Designing a nanobody against peptidyl-tRNA hydrolase

This site on a eukaryotic peptidyl-tRNA hydrolase poses a problem of mixed chemistry. An exposed strand offers backbone hydrogen bonds, while nearby helices and loops mingle aromatic and aliphatic side chains with charged ones. A binder has to cover the oily parts without stranding polar groups away from water.

Target sequence: MNITQILLQTVTDAKQMYADNYKLVLVIRTDLKMGKGKIAAQCAHAAVAAYKAATKYPEFLYAWEKCGQAKITLKVDSENALKEIAKQARTVGLLANIIQDAGHTQVKPGSKTVCAIGPGPAQMIDNVTGHLKLF

Starting nanobody: QVQLVETGGGSVQAGDSLTLSCAASERTSRIYWLGWYRQVPGKEREPVAALMLYDGETNYADSVEGRFTISRDNAKNTMYLRMSSLKPEDTAVYYCAALVRESEGEFGRYWGQGTQVTVSS

Here is the predicted structure of the unmutated complex.
């Protein structure tokens, strides 16, 4: 009997523990051609939204704060790619918060600009976002 | 310790409906996410449907959106996956899963034993 066979058992006692560092990922749409100041403001909105959502899951928030609230910025080049990454994150148990711009500068009102994924275990986040490039 | 038991699998024809059930062994306030995965032999388990327990938000894989509905009955500590308009591509072993908040910044994913769903054309 090997570990792989045990993990493929049909019983309910199989589990996977996450004892990992925690991070927050901010996924930015580069196709919108936002200026640097706008990108910074939209990322700030996303981080605040992620923090507020995480207060409902205090164990996640506590772990992330102990890791110094690490933040990583990644990029996508379309609205569909942004929505898809958010959906993939939520489907596997990660928080995902999409920021919509109010719309007086550079982008149309209601544009989806940044998605915050997490905070959460780095391994879970990497499984969802690891194929994306750094901003 | 959380134990999950799936029921409701079986063989059906394309276009039919099935409802899967997932009962947890005990009520626990530490579960924050419930979901269904499926696995075809030779492939990785893939997520199908998910329910965030705090706010009730649901999410679905594109391949099943509009056809599958996840729900739960808190009084019975049971989650359901109602599957309609089934296709041969939906043939798989279906697993329920729970994410549980553990102490000291850890959490774990618990799996049920799986239930076979077979859809014939």
């Amino acid at each position: 009997m090997n570990i792989t066979q045990i993990l493929l058992q049909t019983v309910t006692d199989a589990k996977q523990m996450y004892a990992d560092n925690y991070k927050l990922v901010l996924v930015i749409r580069t196709d919108l051609k936002m200026g640097k100041g706008k990108i910074a403001a939209q990322c700030a909105h996303a981080a605040v939204a992620a923090y507020k959502a995480a207060t409902k899951y205090p164990e996640f928030l506590y772990a992330w704060e102990k890791c110094g609230q690490a933040k990583i910025t990644l990029k996508v080049d379309s609205e569909n790619a942004l929505k898809e990454i958010a959906k993939q994150a939520r489907t596997v148990g990660l928080l995902a918060n999409i920021i919509q711009d109010a719309g007086h500068t550079q982008v149309k009102p209601g544009s989806k600009t940044v998605c915050a994924i997490g905070p959460g275990p780095a391994q879970m986040i990497d499984n969802v976002t690891g194929h994306l490039k750094l901003f | 310790q959380v134990q999950l038991v799936e029921t409701g699998g079986g063989s059906v024809q394309a276009g039919d409906s099935l409802t899967l059930s997932c009962a947890a062994s005990e009520r626990t306030s530490r579960i924050y996410w419930l979901g269904w995965y499926r696995q075809v032999p030779g492939k990785e388990r893939e997520p199908v449907a998910a329910l965030m327990l705090y706010d009730g938000e649901t999410n679905y894989a594109d391949s099943v959106e509009g056809r599958f509905t996840i729900s739960r009955d808190n009084a019975k500590n049971t989650m359901y996956l109602r599957m309609s308009s089934l296709k041969p591509e939906d043939t798989a072993v279906y697993y329920c899963a729970a994410l549980v908040r553990e102490s000291e910044g850890e959490f774990g994913r618990y799996w049920g034993q799986g239930t076979q769903v077979t859809v014939s054309s």

Every structure and outcome here is a computer prediction, so the effects on binding are plausible estimates that no experiment has checked. Numbering runs sequentially along each chain and follows no antibody scheme. All replacements are in the nanobody, and each mutant is compared with the parent sequence, the best design up to that point.

Mutant 1. Q: What happens on changing arginine 101 to phenylalanine and glycine 105 to threonine, both in CDR3? A: There is a large predicted gain, and this becomes the parent sequence. Arg101 forms a salt bridge with target Glu59, whereas Phe101 lies against both Glu59 and Phe60. Position 105 gives up its backbone hydrogen bond to target Tyr22. Covering an aromatic surface may outweigh these polar contacts, but the two replacements cannot be credited separately.

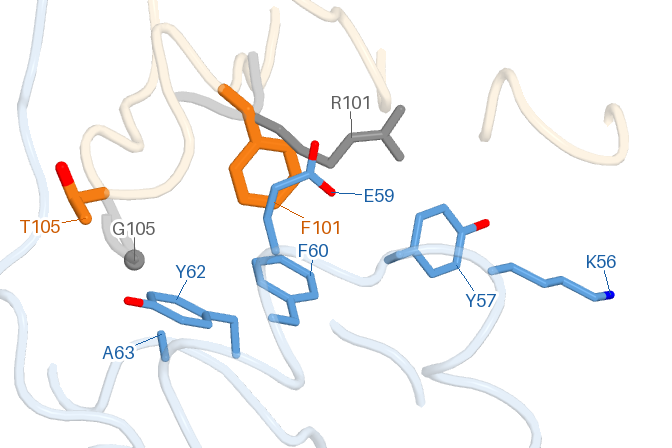
Arginine 101 to phenylalanine and glycine 105 to threonine near target Glu59, Phe60 and Tyr62, with old side chains gray, new ones orange and target residues blue. In every panel, a dashed line is a polar contact in that particular model; the text goes by what most predictions agree on, which may be fewer bonds.

Mutant 2. Q: What about arginine 27 to threonine in CDR1 with tyrosine 110 to methionine in CDR3? A: Predicted binding is essentially unchanged, so the parent stays. Neither residue at 27 keeps hold of the target, and Met110 rests on target Lys15 as the tyrosine does.

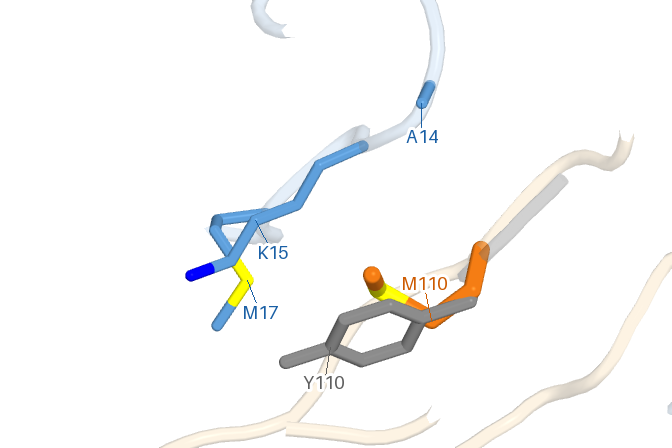
Tyrosine 110 to methionine beside target Ala14, Lys15 and Met17.

Mutant 3. Q: How does the design respond to tyrosine 32 to asparagine, alanine 50 to methionine and asparagine 59 to isoleucine? A: It suffers a large predicted loss and cannot be placed reliably on the target. In the parent, Tyr32 of CDR1 covers target Tyr57 and Phe60 and hydrogen-bonds to the Gly93 backbone. In CDR2, Ala50 meets target Thr91 and Asn59 meets Arg90. Losing the ring or crowding that helix could be responsible.

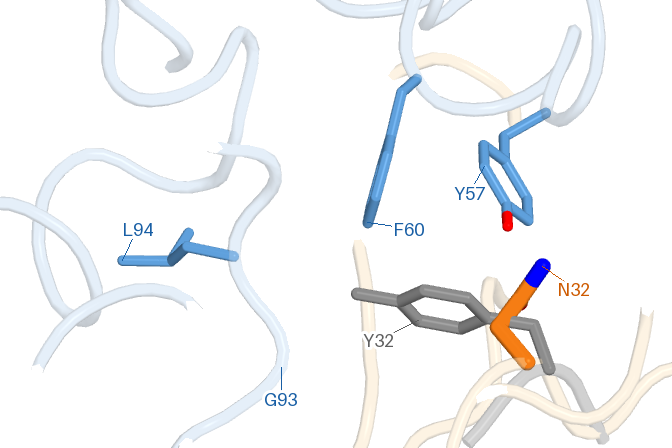
Tyrosine 32 to asparagine, drawn on the parent's pose near target Tyr57, Phe60 and Gly93.

Mutant 4. Q: What follows from arginine 27 to lysine, asparagine 59 to tryptophan and glycine 108 to tyrosine? A: A large loss is predicted, with the binding position uncertain. Position 27 starts with no lasting contact, but Asn59 lies against target Arg90, and Gly108 skims the strand from Gln16 to Tyr18. Big rings may not fit in those places.

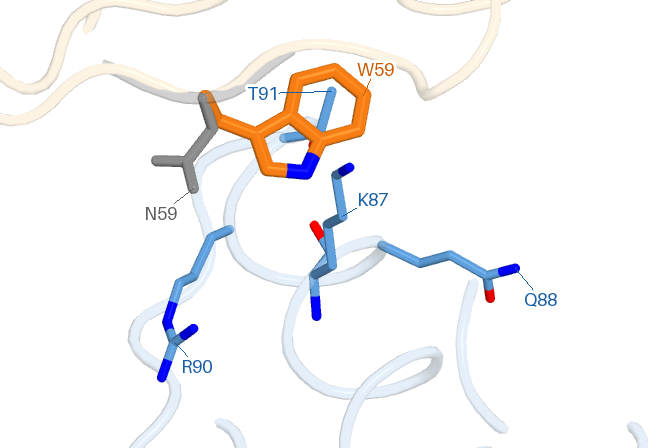
Asparagine 59 to tryptophan, drawn on the parent's pose near target Lys87, Arg90 and Thr91.

Mutant 5. Q: What is the effect of phenylalanine 101 to lysine with tyrosine 110 to glutamate? A: The result is a large predicted loss, without a dependable model of the complex. Each new charge looks complementary to a target neighbour, Glu59 and Lys15 respectively. Removing the rings that lie on those residues, and on target Phe60, may cost more than charge pairing returns.

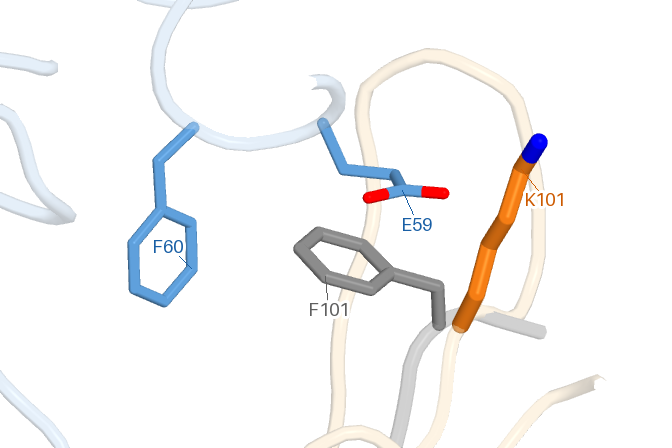
Phenylalanine 101 to lysine beside target Glu59 and Phe60.

Mutant 6. Q: How does phenylalanine 107 to tyrosine fare? A: It gives a predicted loss. Both rings contact target Phe60, Pro121 and Met124, but the backbone pairing and some packing shift from target Tyr18 to Met17. The nanobody's Tyr32 and Arg109 also lose hydrogen bonds to the target backbone. The added hydroxyl probably suits this oily pocket poorly and displaces the loop.

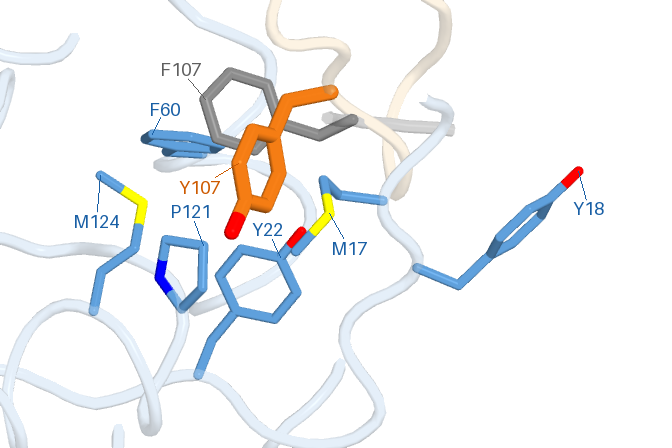
Phenylalanine 107 to tyrosine among target Met17, Tyr18, Phe60, Pro121 and Met124.

Mutant 7. Q: What comes of arginine 30 to tyrosine in CDR1 and leucine 99 to isoleucine in CDR3? A: The pair brings a large predicted loss and no trustworthy placement. Arg30's salt bridge to target Glu59 is removed, while Leu99 only grazes target Tyr18, Val92, Gly93 and Met124. These contacts do not establish the cause.

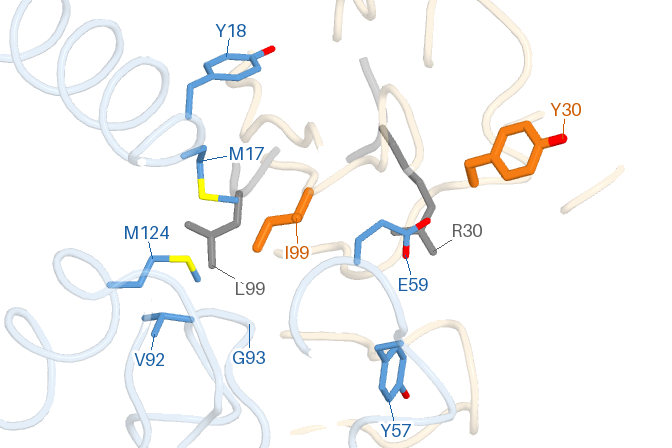
Leucine 99 to isoleucine and arginine 30 to tyrosine near target Tyr18, Glu59, Val92 and Met124.

Mutant 8. Q: What does asparagine 59 to serine do? A: The prediction holds level, and the parent is kept. Ser59 retains the contact with target Arg90 and adds packing and a hydrogen bond to Thr91. Meanwhile the nanobody's Tyr60 loses its backbone hydrogen bond to target Lys87, so the changes may cancel.

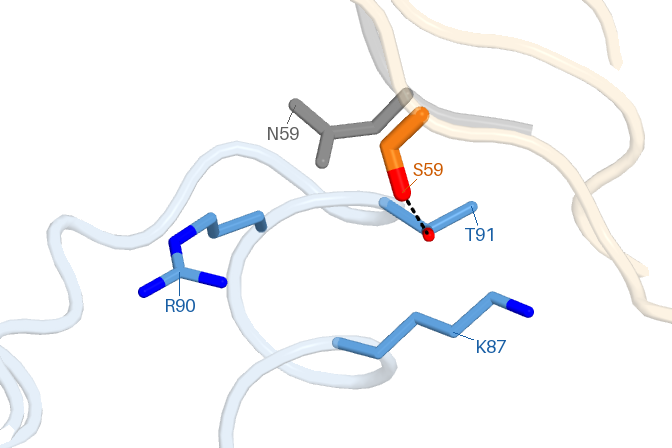
Asparagine 59 to serine beside target Lys87, Arg90 and Thr91.

Mutant 9. Q: Where do tyrosine 32 to leucine, arginine 109 to serine and tyrosine 110 to valine lead? A: They lead to a large predicted loss, with the docking left in doubt. Leucine cannot reproduce Tyr32's hydrogen bond to target Gly93. Serine probably cannot match Arg109's reach to target Tyr18 and the Val92 backbone, and valine offers less surface to target Lys15. Any of these could matter.

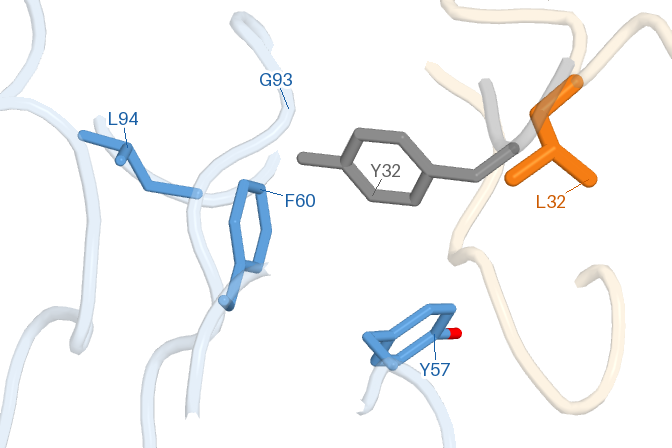
Tyrosine 32 to leucine, drawn on the parent's pose near target Tyr57, Phe60 and Gly93.

Mutant 10. Q: What about phenylalanine 101 to isoleucine, phenylalanine 107 to tyrosine and glycine 108 to glutamate? A: Predicted binding shows a large loss, and no convincing complex emerges. Both rings that meet target Phe60 are altered, and a charge arrives beside the target strand. Tyr107 is unfavorable alone, but the share of the others is unknown.

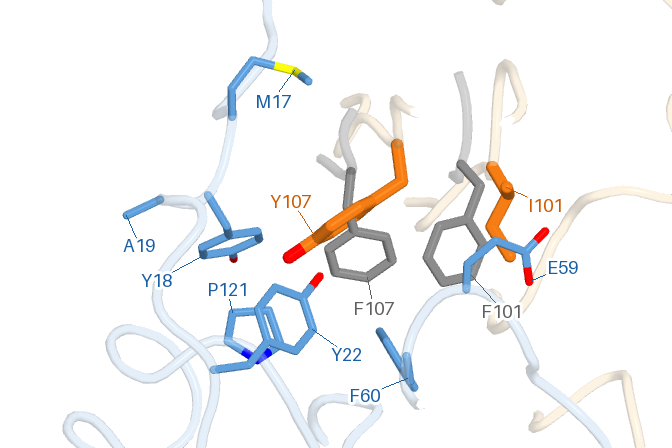
Phenylalanine 107 to tyrosine and phenylalanine 101 to isoleucine, drawn on the parent's pose near target Tyr18, Glu59, Phe60 and Pro121.

Mutant 11. Q: How does phenylalanine 107 to leucine fare? A: This is a predicted gain, and it becomes the parent sequence. Leu107 keeps the backbone pairing with target Tyr18 and the packing on Pro121 and Met124, though its side chain leaves Tyr18 and Phe60. Elsewhere, Phe101 reaches target Tyr57, and Glu102 touches target Met17 and forms a salt bridge with Lys15. A smaller nonpolar side chain may let CDR3 settle better.

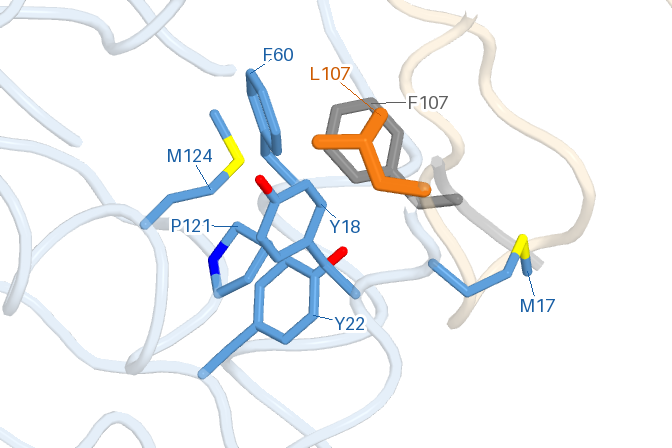
Phenylalanine 107 to leucine among target Tyr18, Phe60, Pro121 and Met124.

Mutant 12. Q: What results from tyrosine 54 to tryptophan in CDR2 with tyrosine 110 to leucine? A: A loss is predicted. Trp54 meets the same target residues as the tyrosine, Lys56 and Tyr57. Leu110 still touches target Lys15 but cannot make the hydrogen bond that Tyr110 has in this parent, which may contribute.

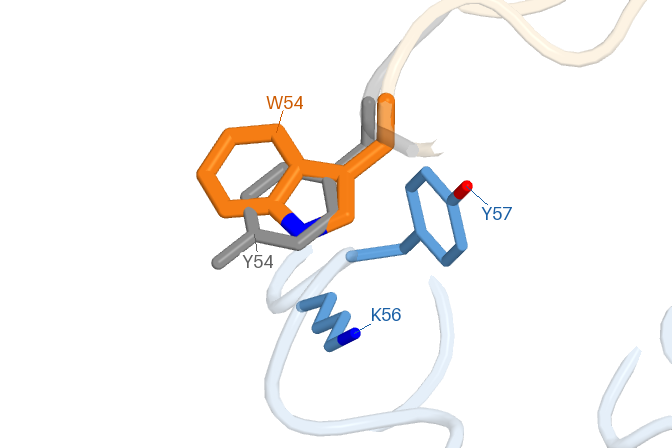
Tyrosine 54 to tryptophan beside target Lys56 and Tyr57.

Mutant 13. Q: What is the effect of phenylalanine 101 to tyrosine? A: The hydroxyl brings a large predicted loss. The ring stays on target Glu59 and Phe60 but leaves Tyr57, and Thr105 loses its contact with target Tyr62. No hydrogen bond to the target appears for the hydroxyl, so it may be shielded from water without compensation.

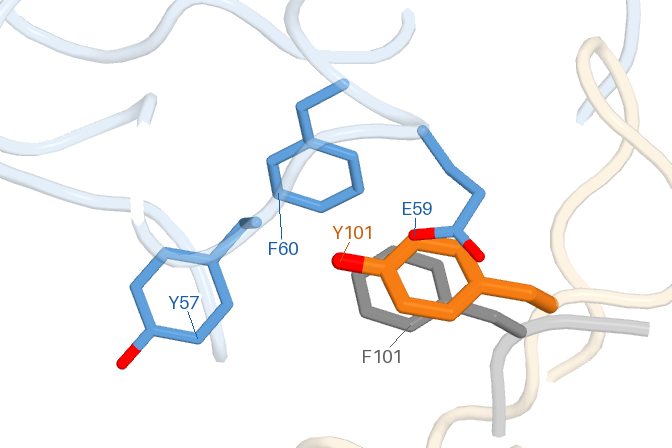
Phenylalanine 101 to tyrosine beside target Tyr57, Glu59 and Phe60.

Mutant 14. Q: What happens with tyrosine 54 to serine and leucine 107 to glutamate? A: Together they cause a large predicted loss. Ser54 hydrogen-bonds to target Tyr57 but leaves Lys56. Glu107 hydrogen-bonds to target Tyr22 and touches Phe60 and Pro121, yet loses Met124 and the backbone pairing with Tyr18. A charge in this oily pocket is a likely penalty, although it is not tested alone.

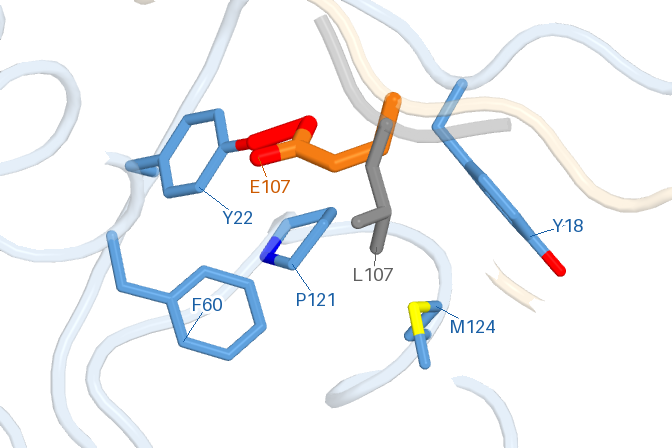
Leucine 107 to glutamate among target Tyr18, Tyr22, Phe60, Pro121 and Met124.

Mutant 15. Q: How about tryptophan 33 to alanine, tyrosine 54 to glutamate and glutamate 106 to serine? A: The outcome is a large predicted loss, with an unsettled binding mode. In the parent, Trp33 of CDR1 covers target Val92 and Gly93, Tyr54 lies on Lys56 and Tyr57, and Glu106 lies on Met17 and Ala19. Removing the tryptophan's broad surface is one plausible cause.

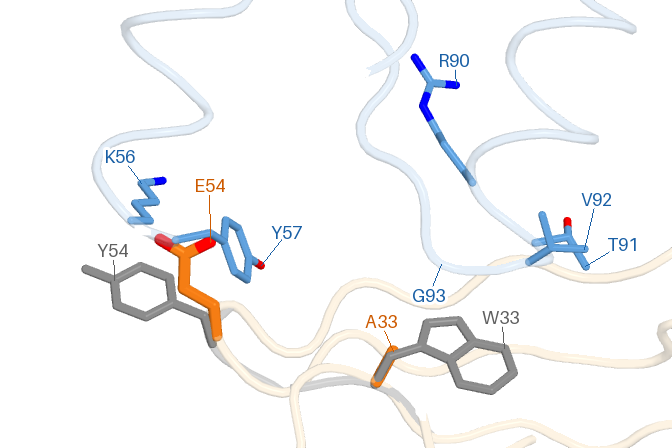
Tyrosine 54 to glutamate and tryptophan 33 to alanine, drawn on the parent's pose near target Lys56, Tyr57, Val92 and Gly93.

Mutant 16. Q: What follows from phenylalanine 101 to tryptophan, serine 103 to lysine and tyrosine 110 to tryptophan? A: There is no appreciable predicted change, and the parent stands. Trp101 keeps target Glu59 and Phe60 while trading Tyr57 for Tyr22. Lys103 loses the serine's faint touch on target Glu59, and Trp110 rests on Lys15 without the hydrogen bond. Larger rings appear tolerable in this combination.

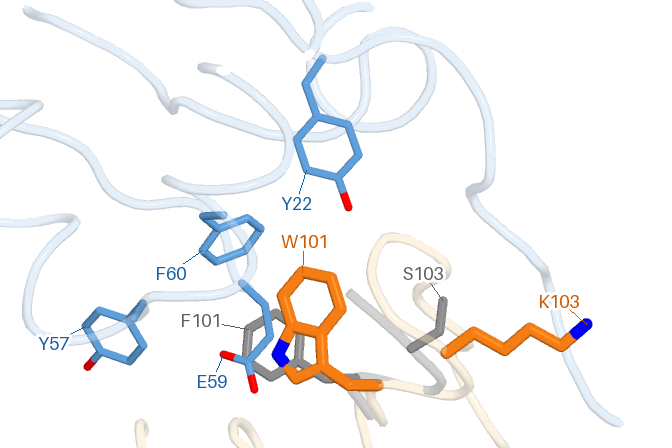
Phenylalanine 101 to tryptophan and serine 103 to lysine near target Tyr22, Tyr57, Glu59 and Phe60.

Mutant 17. Q: What comes of arginine 30 to glycine, tyrosine 54 to glutamate and glutamate 104 to leucine? A: They yield a predicted gain and are carried forward. Gly30 gives up the salt bridge to target Glu59. Glu54 keeps the contacts with target Lys56 and Tyr57, and its neighbour Asp55 gains a salt bridge to Lys56. Leu104 lies on target Tyr62 as the glutamate does, and a nonpolar side chain may suit that ring better. None is tested alone, but Glu54's presence here suggests it is not the sole trouble in mutant 15.

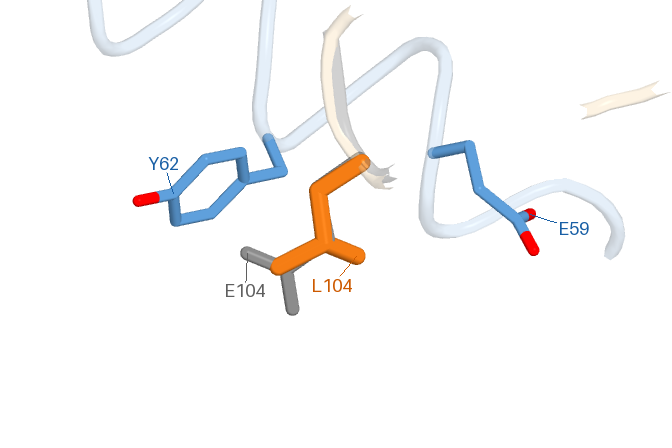
Glutamate 104 to leucine near target Glu59 and Tyr62.

The best design overall is mutant 17, a large predicted gain over the start, with a confidently modelled interface. It carries Gly30, Glu54, Phe101, Leu104, Thr105 and Leu107.

Final nanobody: QVQLVETGGGSVQAGDSLTLSCAASERTSGIYWLGWYRQVPGKEREPVAALMLEDGETNYADSVEGRFTISRDNAKNTMYLRMSSLKPEDTAVYYCAALVFESLTELGRYWGQGTQVTVSS

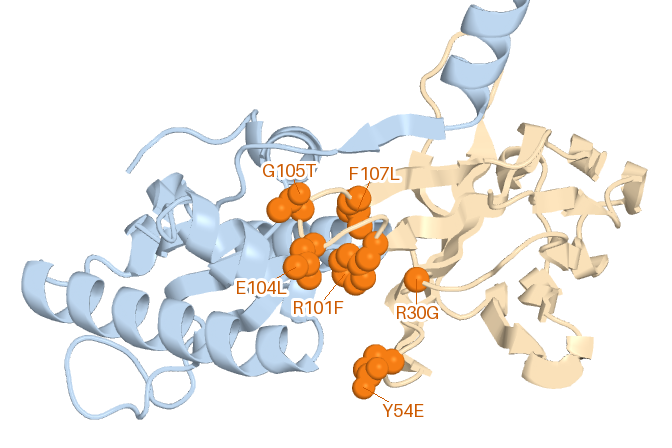
The whole final complex, with the target pale blue, the nanobody pale orange and side chains that differ from the start shown as orange spheres.

The predictions favor a binder that pairs its backbone with the target's exposed strand and covers the nonpolar surface beside it. Nanobody positions 107, 109 and 111 pair with target Tyr18, Gln16 and Ala14. The clearest side-chain preferences are leucine at 107, against target Pro121 and Met124, and a ring without a hydroxyl at 101, against target Glu59 and Phe60.

Less directly, the predictions favor keeping Tyr32 and Trp33 around target Gly93, Arg109 against Tyr18, and Tyr110 on Lys15, although 110 tolerates some other large side chains. Leucine at 104 suits target Tyr62, and a small polar residue at 59 suits Arg90 and Thr91. Acidic residues fit near the target's lysines, with Glu54 and Asp55 by Lys56, Asp62 and Glu65 by Lys87, and Glu102 by Lys15.

The predictions argue against tyrosine at 101 or 107. On the weaker evidence of combined replacements, they also disfavor lysine at 101, glutamate at 107, bulky residues at 59 and 108, and removal of the rings at 32 and 33.